Side-chain requirements of a minibinder for 3-isopropylmalate dehydratase

The target is the small subunit of 3-isopropylmalate dehydratase from Pseudomonadota, and the binder is a 63-residue protein with two helices.

Target sequence: MQAFTTLHAAAVPLDLANVDTDQIVPARFLRHPRSAGYGNFLFRDLRERDPEFILDRPEYRGAQILVTAENFGCGSSREAAVWALTGAGFRAWIAPSFGDIFFENSFKNAALPIVLPAGRVAGLRSQLHAAPGTSLAINLARQTLRFPDGGIEGFDVDPFRKECLLAGIDEIALTLRHEQEIAAYEARHLTPP

Starting binder: SYDYYAGYKHVRPLVLRQIREHEAEIEAMGGPEKARNLNSDLILAQARLRVYNAMIRKLAAQR

Structure prediction before any mutation:
């Protein structure tokens, strides 16, 4: 997996709440293997219904950050929703809340979900709408997000998930590294002098 | 040091729900051949559950 350290990229403001995994990647595409290029399936139904869908605007070509609204990735547990987002070039998504399994699936795919208060996310979307194509800067080690106005926000991330992203490994591989350390500690303390 | 036991206990019910939802959706789509991506996700989720169960048992025995 690719390590996540810093990300400086254009951000797309998506003003939709309760975007479920079927909206992110429609069920009809799930017959395809991951190698089929899941980025091509991202939001396909929304894009077909709206010829001016925000992601299709030229200002957002190459964007890697999605800023949306509450409950993003709700509904089913499809990891393919994350594959569609990463396949389209996104590496981070910012919202007031996420579906719980979508949130966990993000970390398994070297992507960073950022939770901020709804008012702060709405303000961020407003700033992005005012200057389409503007970049945000994320520093995972420092847990900071730089807004278009130059303001800096802190965000929370679970230390275990942060370590996985920084190292570019999954939770199982990271646990095995620490298990070897735990076993060595226990051997020293279980063996009487 | 991070509490790996609590971490695995937290994610285990999520992967169980993921498995149930994938099984139901694969059936509704007409079987594994009609939902290859979702079937691959199911196989991976089942493998993760086996690892989580083993890690929970091992870490519980070390406490």
């Amino acid at each position: 997996m690719q390590a996540f350290t810093t990300l400086h990229a254009a951000a797309v403001p998506l003003d939709l709440a309760n975007v479920d995994t079927d909206q992110i990647v429609p069920a009809r595409f799930l017959r395809h293997p991951r190698s089929a290029g899941y980025g091509n399936f991202l939001f396909r139904d929304l894009r077909e219904r709206d010829p001016e869908f925000i992601l299709d605007r030229p200002e957002y070509r190459g964007a890697q950050i999605l800023v949306t609204a509450e409950n993003f990735g709700c509904g089913s547990s499809r990891e393919a929703a994350v594959w569609a987002l990463t396949g389209a070039g996104f590496r981070a998504w910012i919202a007031p809340s996420f579906g719980d399994i979508f949130f966990e699936n993000s970390f398994k795919n070297a992507a960073l979900p950022i939770v901020l208060p709804a008012g702060r996310v709405a303000g961020l979307r407003s700033q992005l709408h005012a200057a389409p194509g503007t970049s945000l800067a994320i520093n995972l080690a420092r847990q900071t997000l730089r807004f278009p106005d130059g303001g800096i926000e802190g965000f929370d991330v679970d230390p275990f998930r942060k370590e996985c992203l920084l190292a570019g490994i999954d939770e199982i591989a990271l646990t095995l590294r620490h298990e070897q350390e735990i076993a060595a500690y226990e051997a020293r303390h279980l063996t009487p002098p | 040091s991070y509490d790996y036991y609590a971490g695995y206990k937290h994610v285990r019910p999520l992967v169980l729900r993921q498995i149930r939802e994938h099984e139901a959706e694969i059936e509704a789509m007409g079987g594994p051949e009609k939902a290859r991506n979702l079937n691959s996700d199911l196989i991976l989720a089942q493998a993760r559950l086996r690892v989580y169960n083993a890690m929970i048992r091992k870490l519980a025995a070390q406490r």

The site combines nonpolar target side chains (Leu30, Trp83, Ile101, Phe160 and Ile172) with a polar loop bearing Ser77 and Arg78 and several acids, including Glu79, Asp100, Glu171 and Glu179. All structures and binding effects described here are computed, not measured. Each variant is compared with the baseline, the best design so far, and a mutation is carried forward only when its variant becomes the new baseline.

(1) E21L replaces a glutamate in binder helix 1 that hydrogen-bonds to both the backbone and the side chain of target Ser77. The variant is predicted to bind more weakly. Its placement on the target is too uncertain to assign contacts, but leucine's inability to make either bond is a plausible cause.

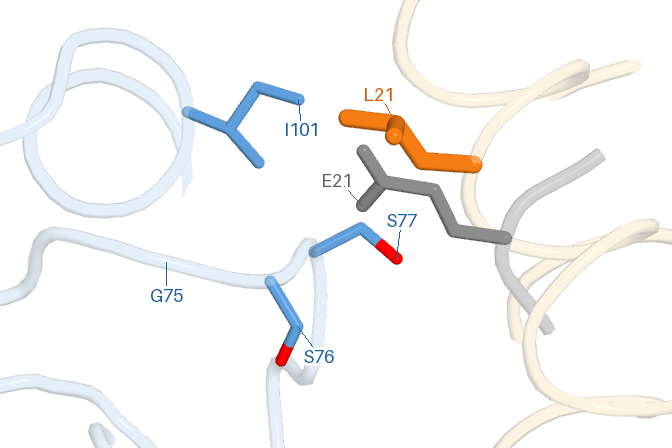
E21L beside target Ser76, Ser77 and Ile101, with the old side chain in gray, the new one in orange and target residues in blue. Only one of the repeated predictions is pictured each time, with dashes for its possible hydrogen bonds; some don't hold up in repeat predictions, and the text doesn't count them.

(2) K58R alters a helix 2 lysine that forms a salt bridge with target Glu179. Predicted binding is about the same. Arginine keeps the bridge and rests against the glutamate, suggesting that either positive side chain serves.

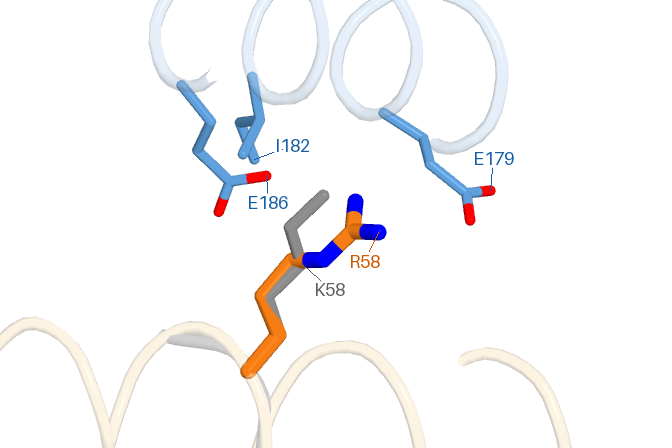
K58R near target Glu179, with the old binder superimposed on the new pose.

(3) L38M exchanges a helix 2 leucine that lies against target Leu30. Modelled affinity hardly moves. Methionine covers the same residue, apparently an equivalent nonpolar contact, while elsewhere the binder gains some hydrogen bonds and gives up some packing.

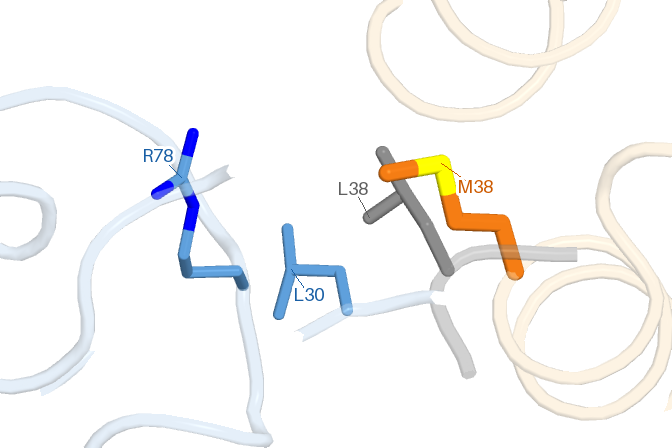
L38M with target Leu30 and Arg78.

(4) Y52D puts aspartate in place of a helix 2 tyrosine hydrogen-bonded to target Glu171. Weaker binding is predicted, and no reliable model of the complex emerges. The likely problem is that a long hydrogen-bond donor gives way to a short acid facing another acid.

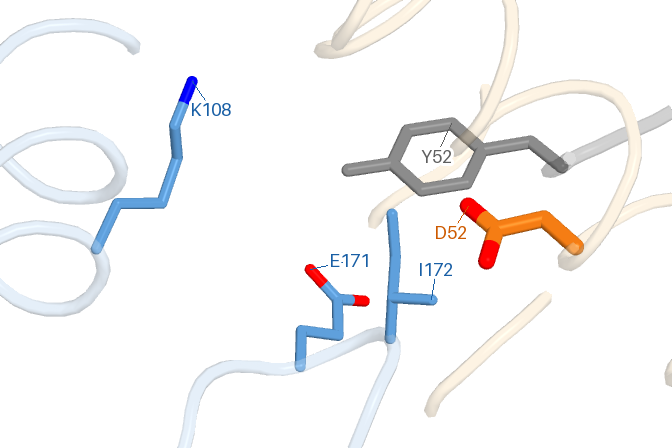
Y52D with target Lys108, Glu171 and Ile172.

(5) N37G removes a side chain near the start of helix 2 that contacts target Leu30 and Trp83 and hydrogen-bonds to target Tyr38. This variant is predicted to bind far more tightly and becomes the baseline. Binder Gly37 now makes backbone-to-backbone hydrogen bonds with target Leu30 and His32. Its neighbors Arg36 and Leu38 bond likewise to target Arg31 and Leu30, respectively, and binder Arg36 also meets target Pro33. Glycine's small size and conformational freedom probably let the two main chains approach closely enough to pair.

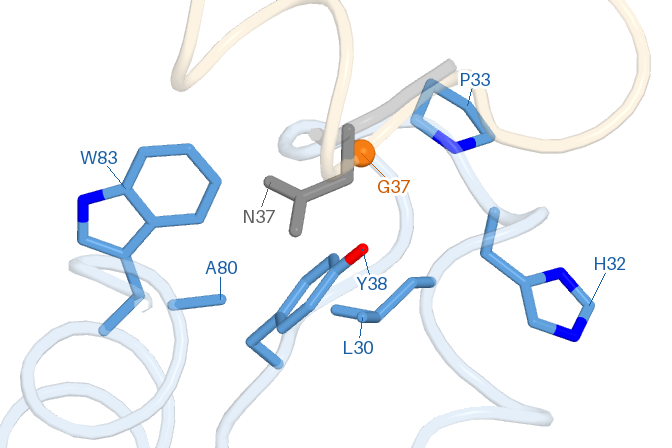
N37G among target Leu30, His32, Pro33, Tyr38 and Trp83.

(6) D41E lengthens a helix 2 aspartate that hydrogen-bonds to the backbone of target Glu79 and Ala80, touches target Trp83 and sits near the like charge of Glu79. The result is predicted to bind more weakly. Glutamate keeps the backbone bonds and adds packing against target Arg78 and Ala80, although binder Gln18 loses touch with target Ile101. The contacts do not readily explain the outcome; the longer chain may fit only with strain.

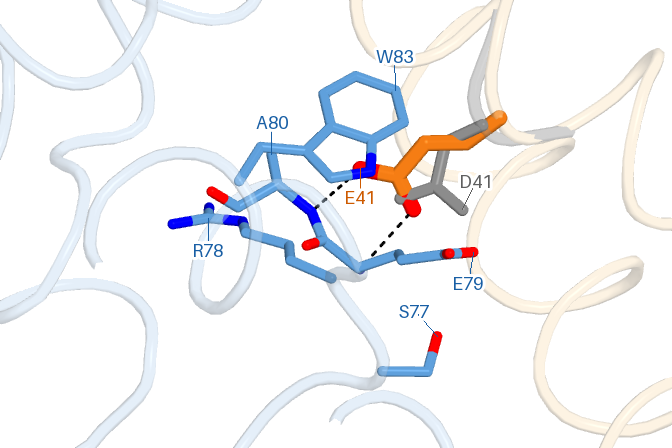
D41E with target Arg78, Glu79, Ala80 and Trp83.

(7) D41S gives the same aspartate's place, beside target Glu79, Ala80 and Trp83, to a small neutral residue. Computed binding is essentially unchanged. Serine hydrogen-bonds to target Glu79 and still touches Trp83, but lacks the bonds to the backbone. Relief of charge repulsion may offset that loss.

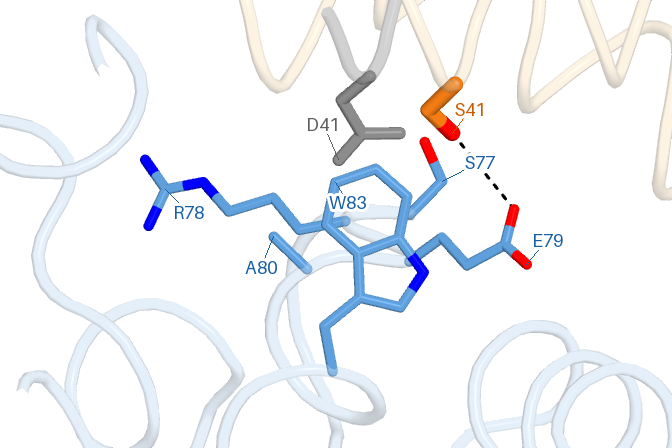
D41S with target Glu79, Ala80 and Trp83.

(8) L14I swaps a helix 1 leucine, nestled against target Ile101 and Glu104, for its isomer. The variant is predicted to bind far more weakly. Isoleucine reaches only Ile101. Elsewhere, binder Leu38 loses its backbone bond and binder Tyr52 its contact with target Ile172, while new packing appears at target Glu179. Branching next to the backbone probably fits this surface poorly, though the contacts only partly explain so large an effect.

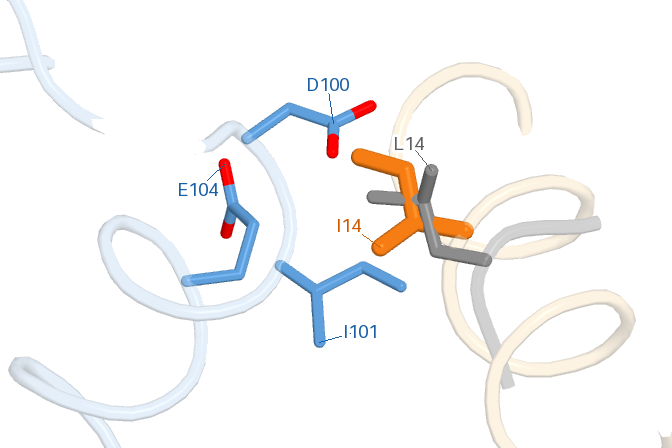
L14I facing target Asp100, Ile101 and Glu104.

(9) G7Y adds an aromatic ring early in helix 1, where glycine makes no consistent contact with the target. Tighter binding is predicted, and the baseline becomes G7Y+N37G. The tyrosine lies against target Phe160, Arg161 and Glu171 and hydrogen-bonds to that glutamate. It appears to fill unused space, with its ring covering surface and its hydroxyl finding a polar partner.

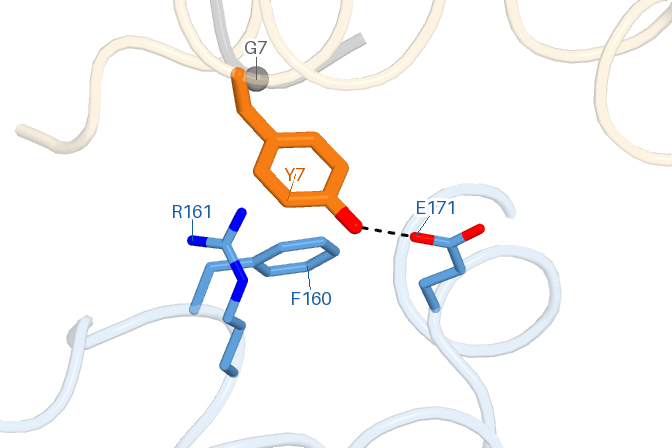
G7Y with target Phe160, Arg161 and Glu171.

(10) D41S, now in the presence of binder Tyr7, again removes the carboxylate that bonds to the backbone of target Glu79 and Ala80. Predicted affinity stays level. Serine retains only the contact with target Trp83, while binder His22 gains a hydrogen bond to target Ser77. A negative charge at position 41 thus seems dispensable.

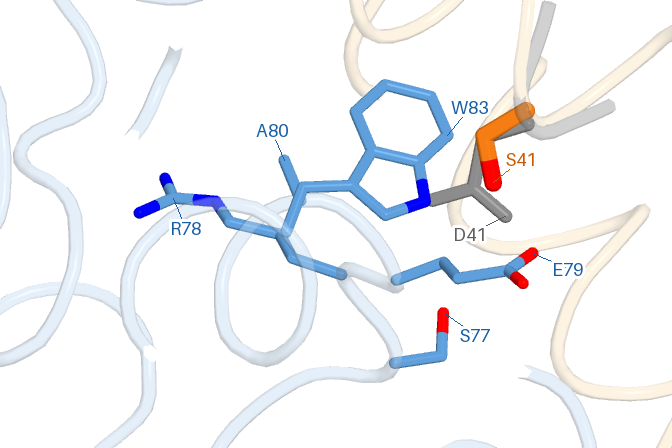
D41S beside target residues Ser77 to Ala80 and Trp83.

(11) Y4R replaces a helix 1 tyrosine that contacts target Phe160 and His178 and hydrogen-bonds to the histidine. The arginine variant is expected to bind more weakly. It touches both rings but makes no hydrogen bond, and binder Tyr2 loses its hold on target Asp158. A rigid ring may steady this end of the binder better than a flexible chain does.

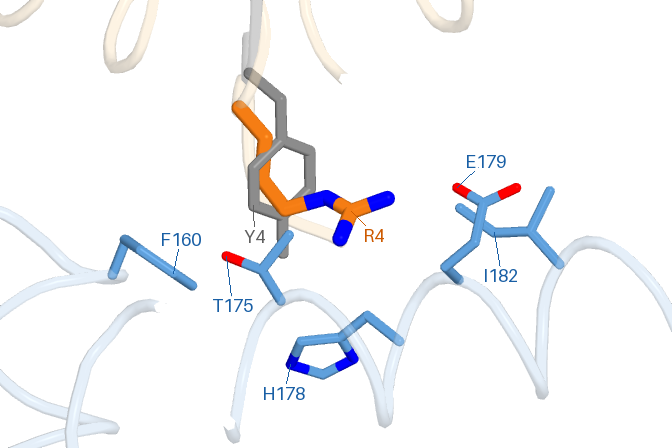
Y4R with target Phe160, Thr175 and His178.

(12) R36P changes a helix 2 arginine that rests on target Pro33 and pairs, backbone to backbone, with target Leu30 and Arg31. The prediction shows no appreciable change. Those hydrogen bonds disappear, as does that of binder Leu38, but proline fits against target Arg31, His32 and Pro33. This packing, together with proline's rigidity, may compensate.

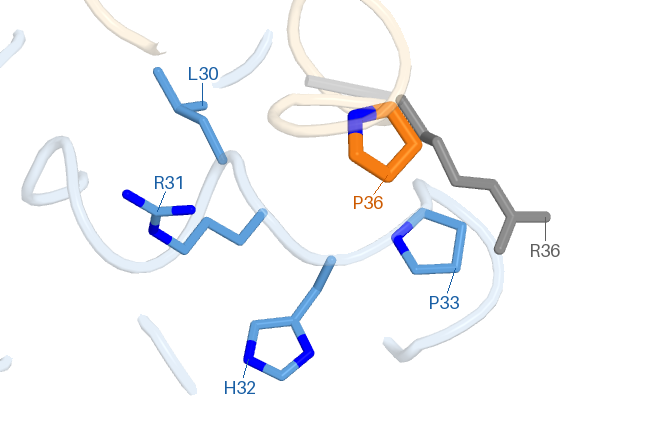
R36P along target residues Leu30 to Pro33.

(13) R36M substitutes an uncharged, flexible chain for that arginine, next to target Leu30, Arg31 and Pro33. Binding is modelled as comparable to the baseline. Methionine preserves the arginine's backbone bonds and packing, although binder Leu38 loses its backbone bond. The positive charge seems to contribute little.

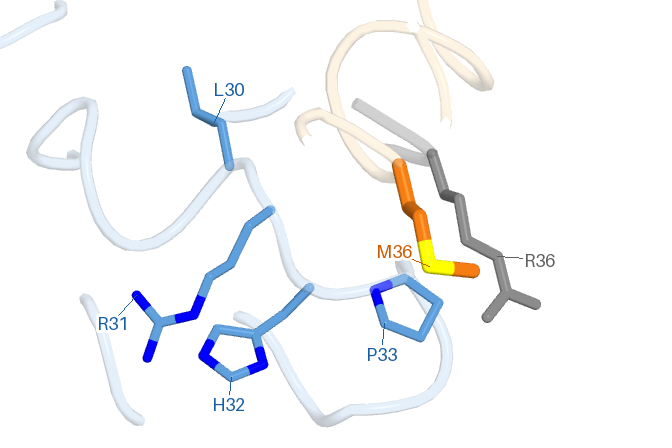
R36M along target residues Leu30 to Pro33.

(14) Y2H alters the binder's N-terminal loop, where tyrosine lies against target Asp158 and Phe160 and hydrogen-bonds to the aspartate. This variant is predicted to bind more weakly. Histidine finds no lasting contact, and binder Tyr7 loses its bond to target Glu171. The smaller ring probably lacks the reach to anchor the loop.

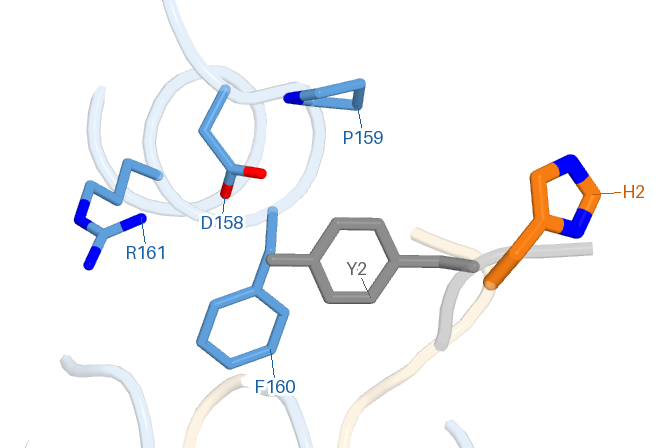
Y2H with target Asp158, Pro159 and Phe160.

(15) H10Q replaces a helix 1 histidine that only grazes target Glu104 and Arg161. Computed affinity is much as before. Glutamine brushes Arg161 alone, consistent with a position at the margin of the interface.

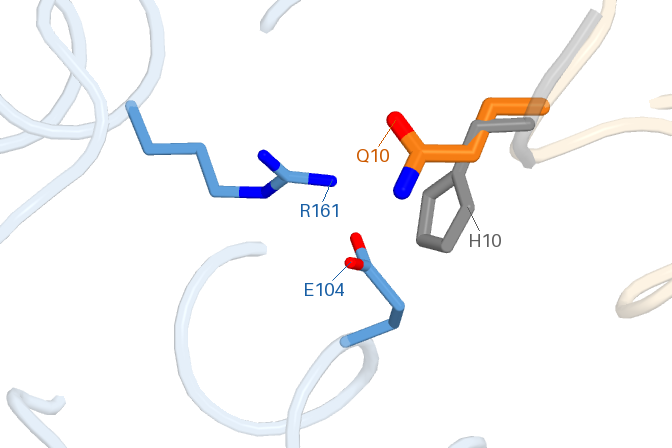
H10Q near target Glu104 and Arg161.

(16) Y8I exchanges a helix 1 tyrosine that both covers and hydrogen-bonds to target Thr175. Far weaker binding is predicted. Isoleucine makes no stable target contact, binder Tyr2 lets go of target Asp158, and binder Leu38 loses its backbone bond. The tyrosine's length and hydroxyl likely help seat the binder beyond this one position.

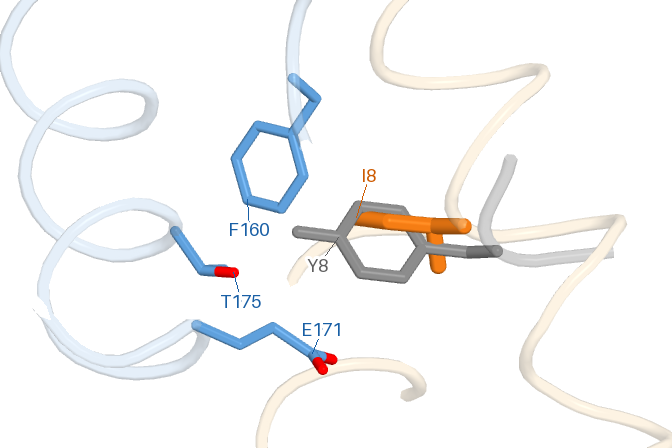
Y8I with target Phe160, Glu171 and Thr175.

(17) A35S adds a hydroxyl in the loop between the binder's helices, where alanine just skims target Leu30 and Arg31. Predicted binding remains about equal. Serine touches the same pair just as lightly, so its hydroxyl apparently finds no useful partner.

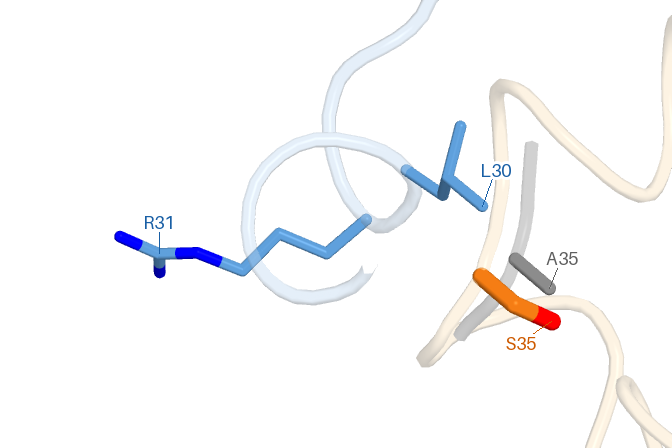
A35S near target Leu30 and Arg31.

The best design overall is G7Y+N37G. It is predicted to bind far more tightly than the starting binder, and its interface is modelled with confidence.

Final binder: SYDYYAYYKHVRPLVLRQIREHEAEIEAMGGPEKARGLNSDLILAQARLRVYNAMIRKLAAQR

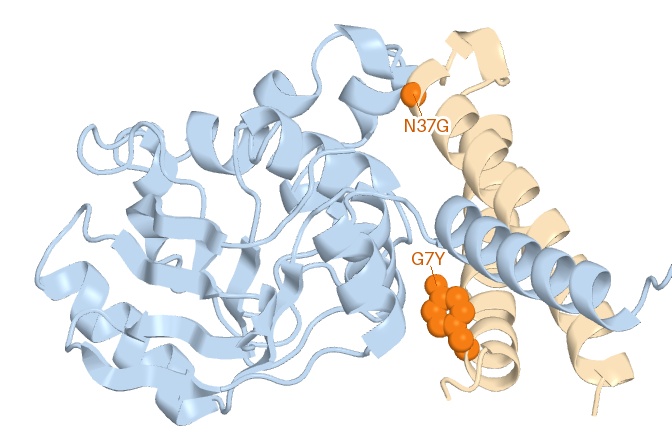
The final complex, with the target in pale blue, the binder in pale orange and the G7Y+N37G positions marked by orange spheres.

For this target, the predictions favor tyrosines at binder positions 2, 4, 7 and 8, where rings and hydroxyls engage the surface formed by target Asp158, Phe160, Glu171, Thr175 and His178. They also favor glycine at 37 for backbone pairing with target Leu30 and His32, leucine at 14 against target Ile101 and Glu104, and hydrogen-bonding side chains at 21 and 52, facing target Ser77 and Glu171. Binder Arg17, Glu25 and Arg48 form modelled salt bridges, but no variant tests their importance.

Position 58 accepts lysine or arginine, 38 leucine or methionine, and 41 aspartate or serine, while 10, 35 and 36 tolerate the replacements tried. The predictions argue most strongly against isoleucine at 8 or 14 and a return to asparagine at 37. They also disfavor histidine at 2, arginine at 4, leucine at 21, a longer acid at 41 and aspartate at 52, opposite target Glu171.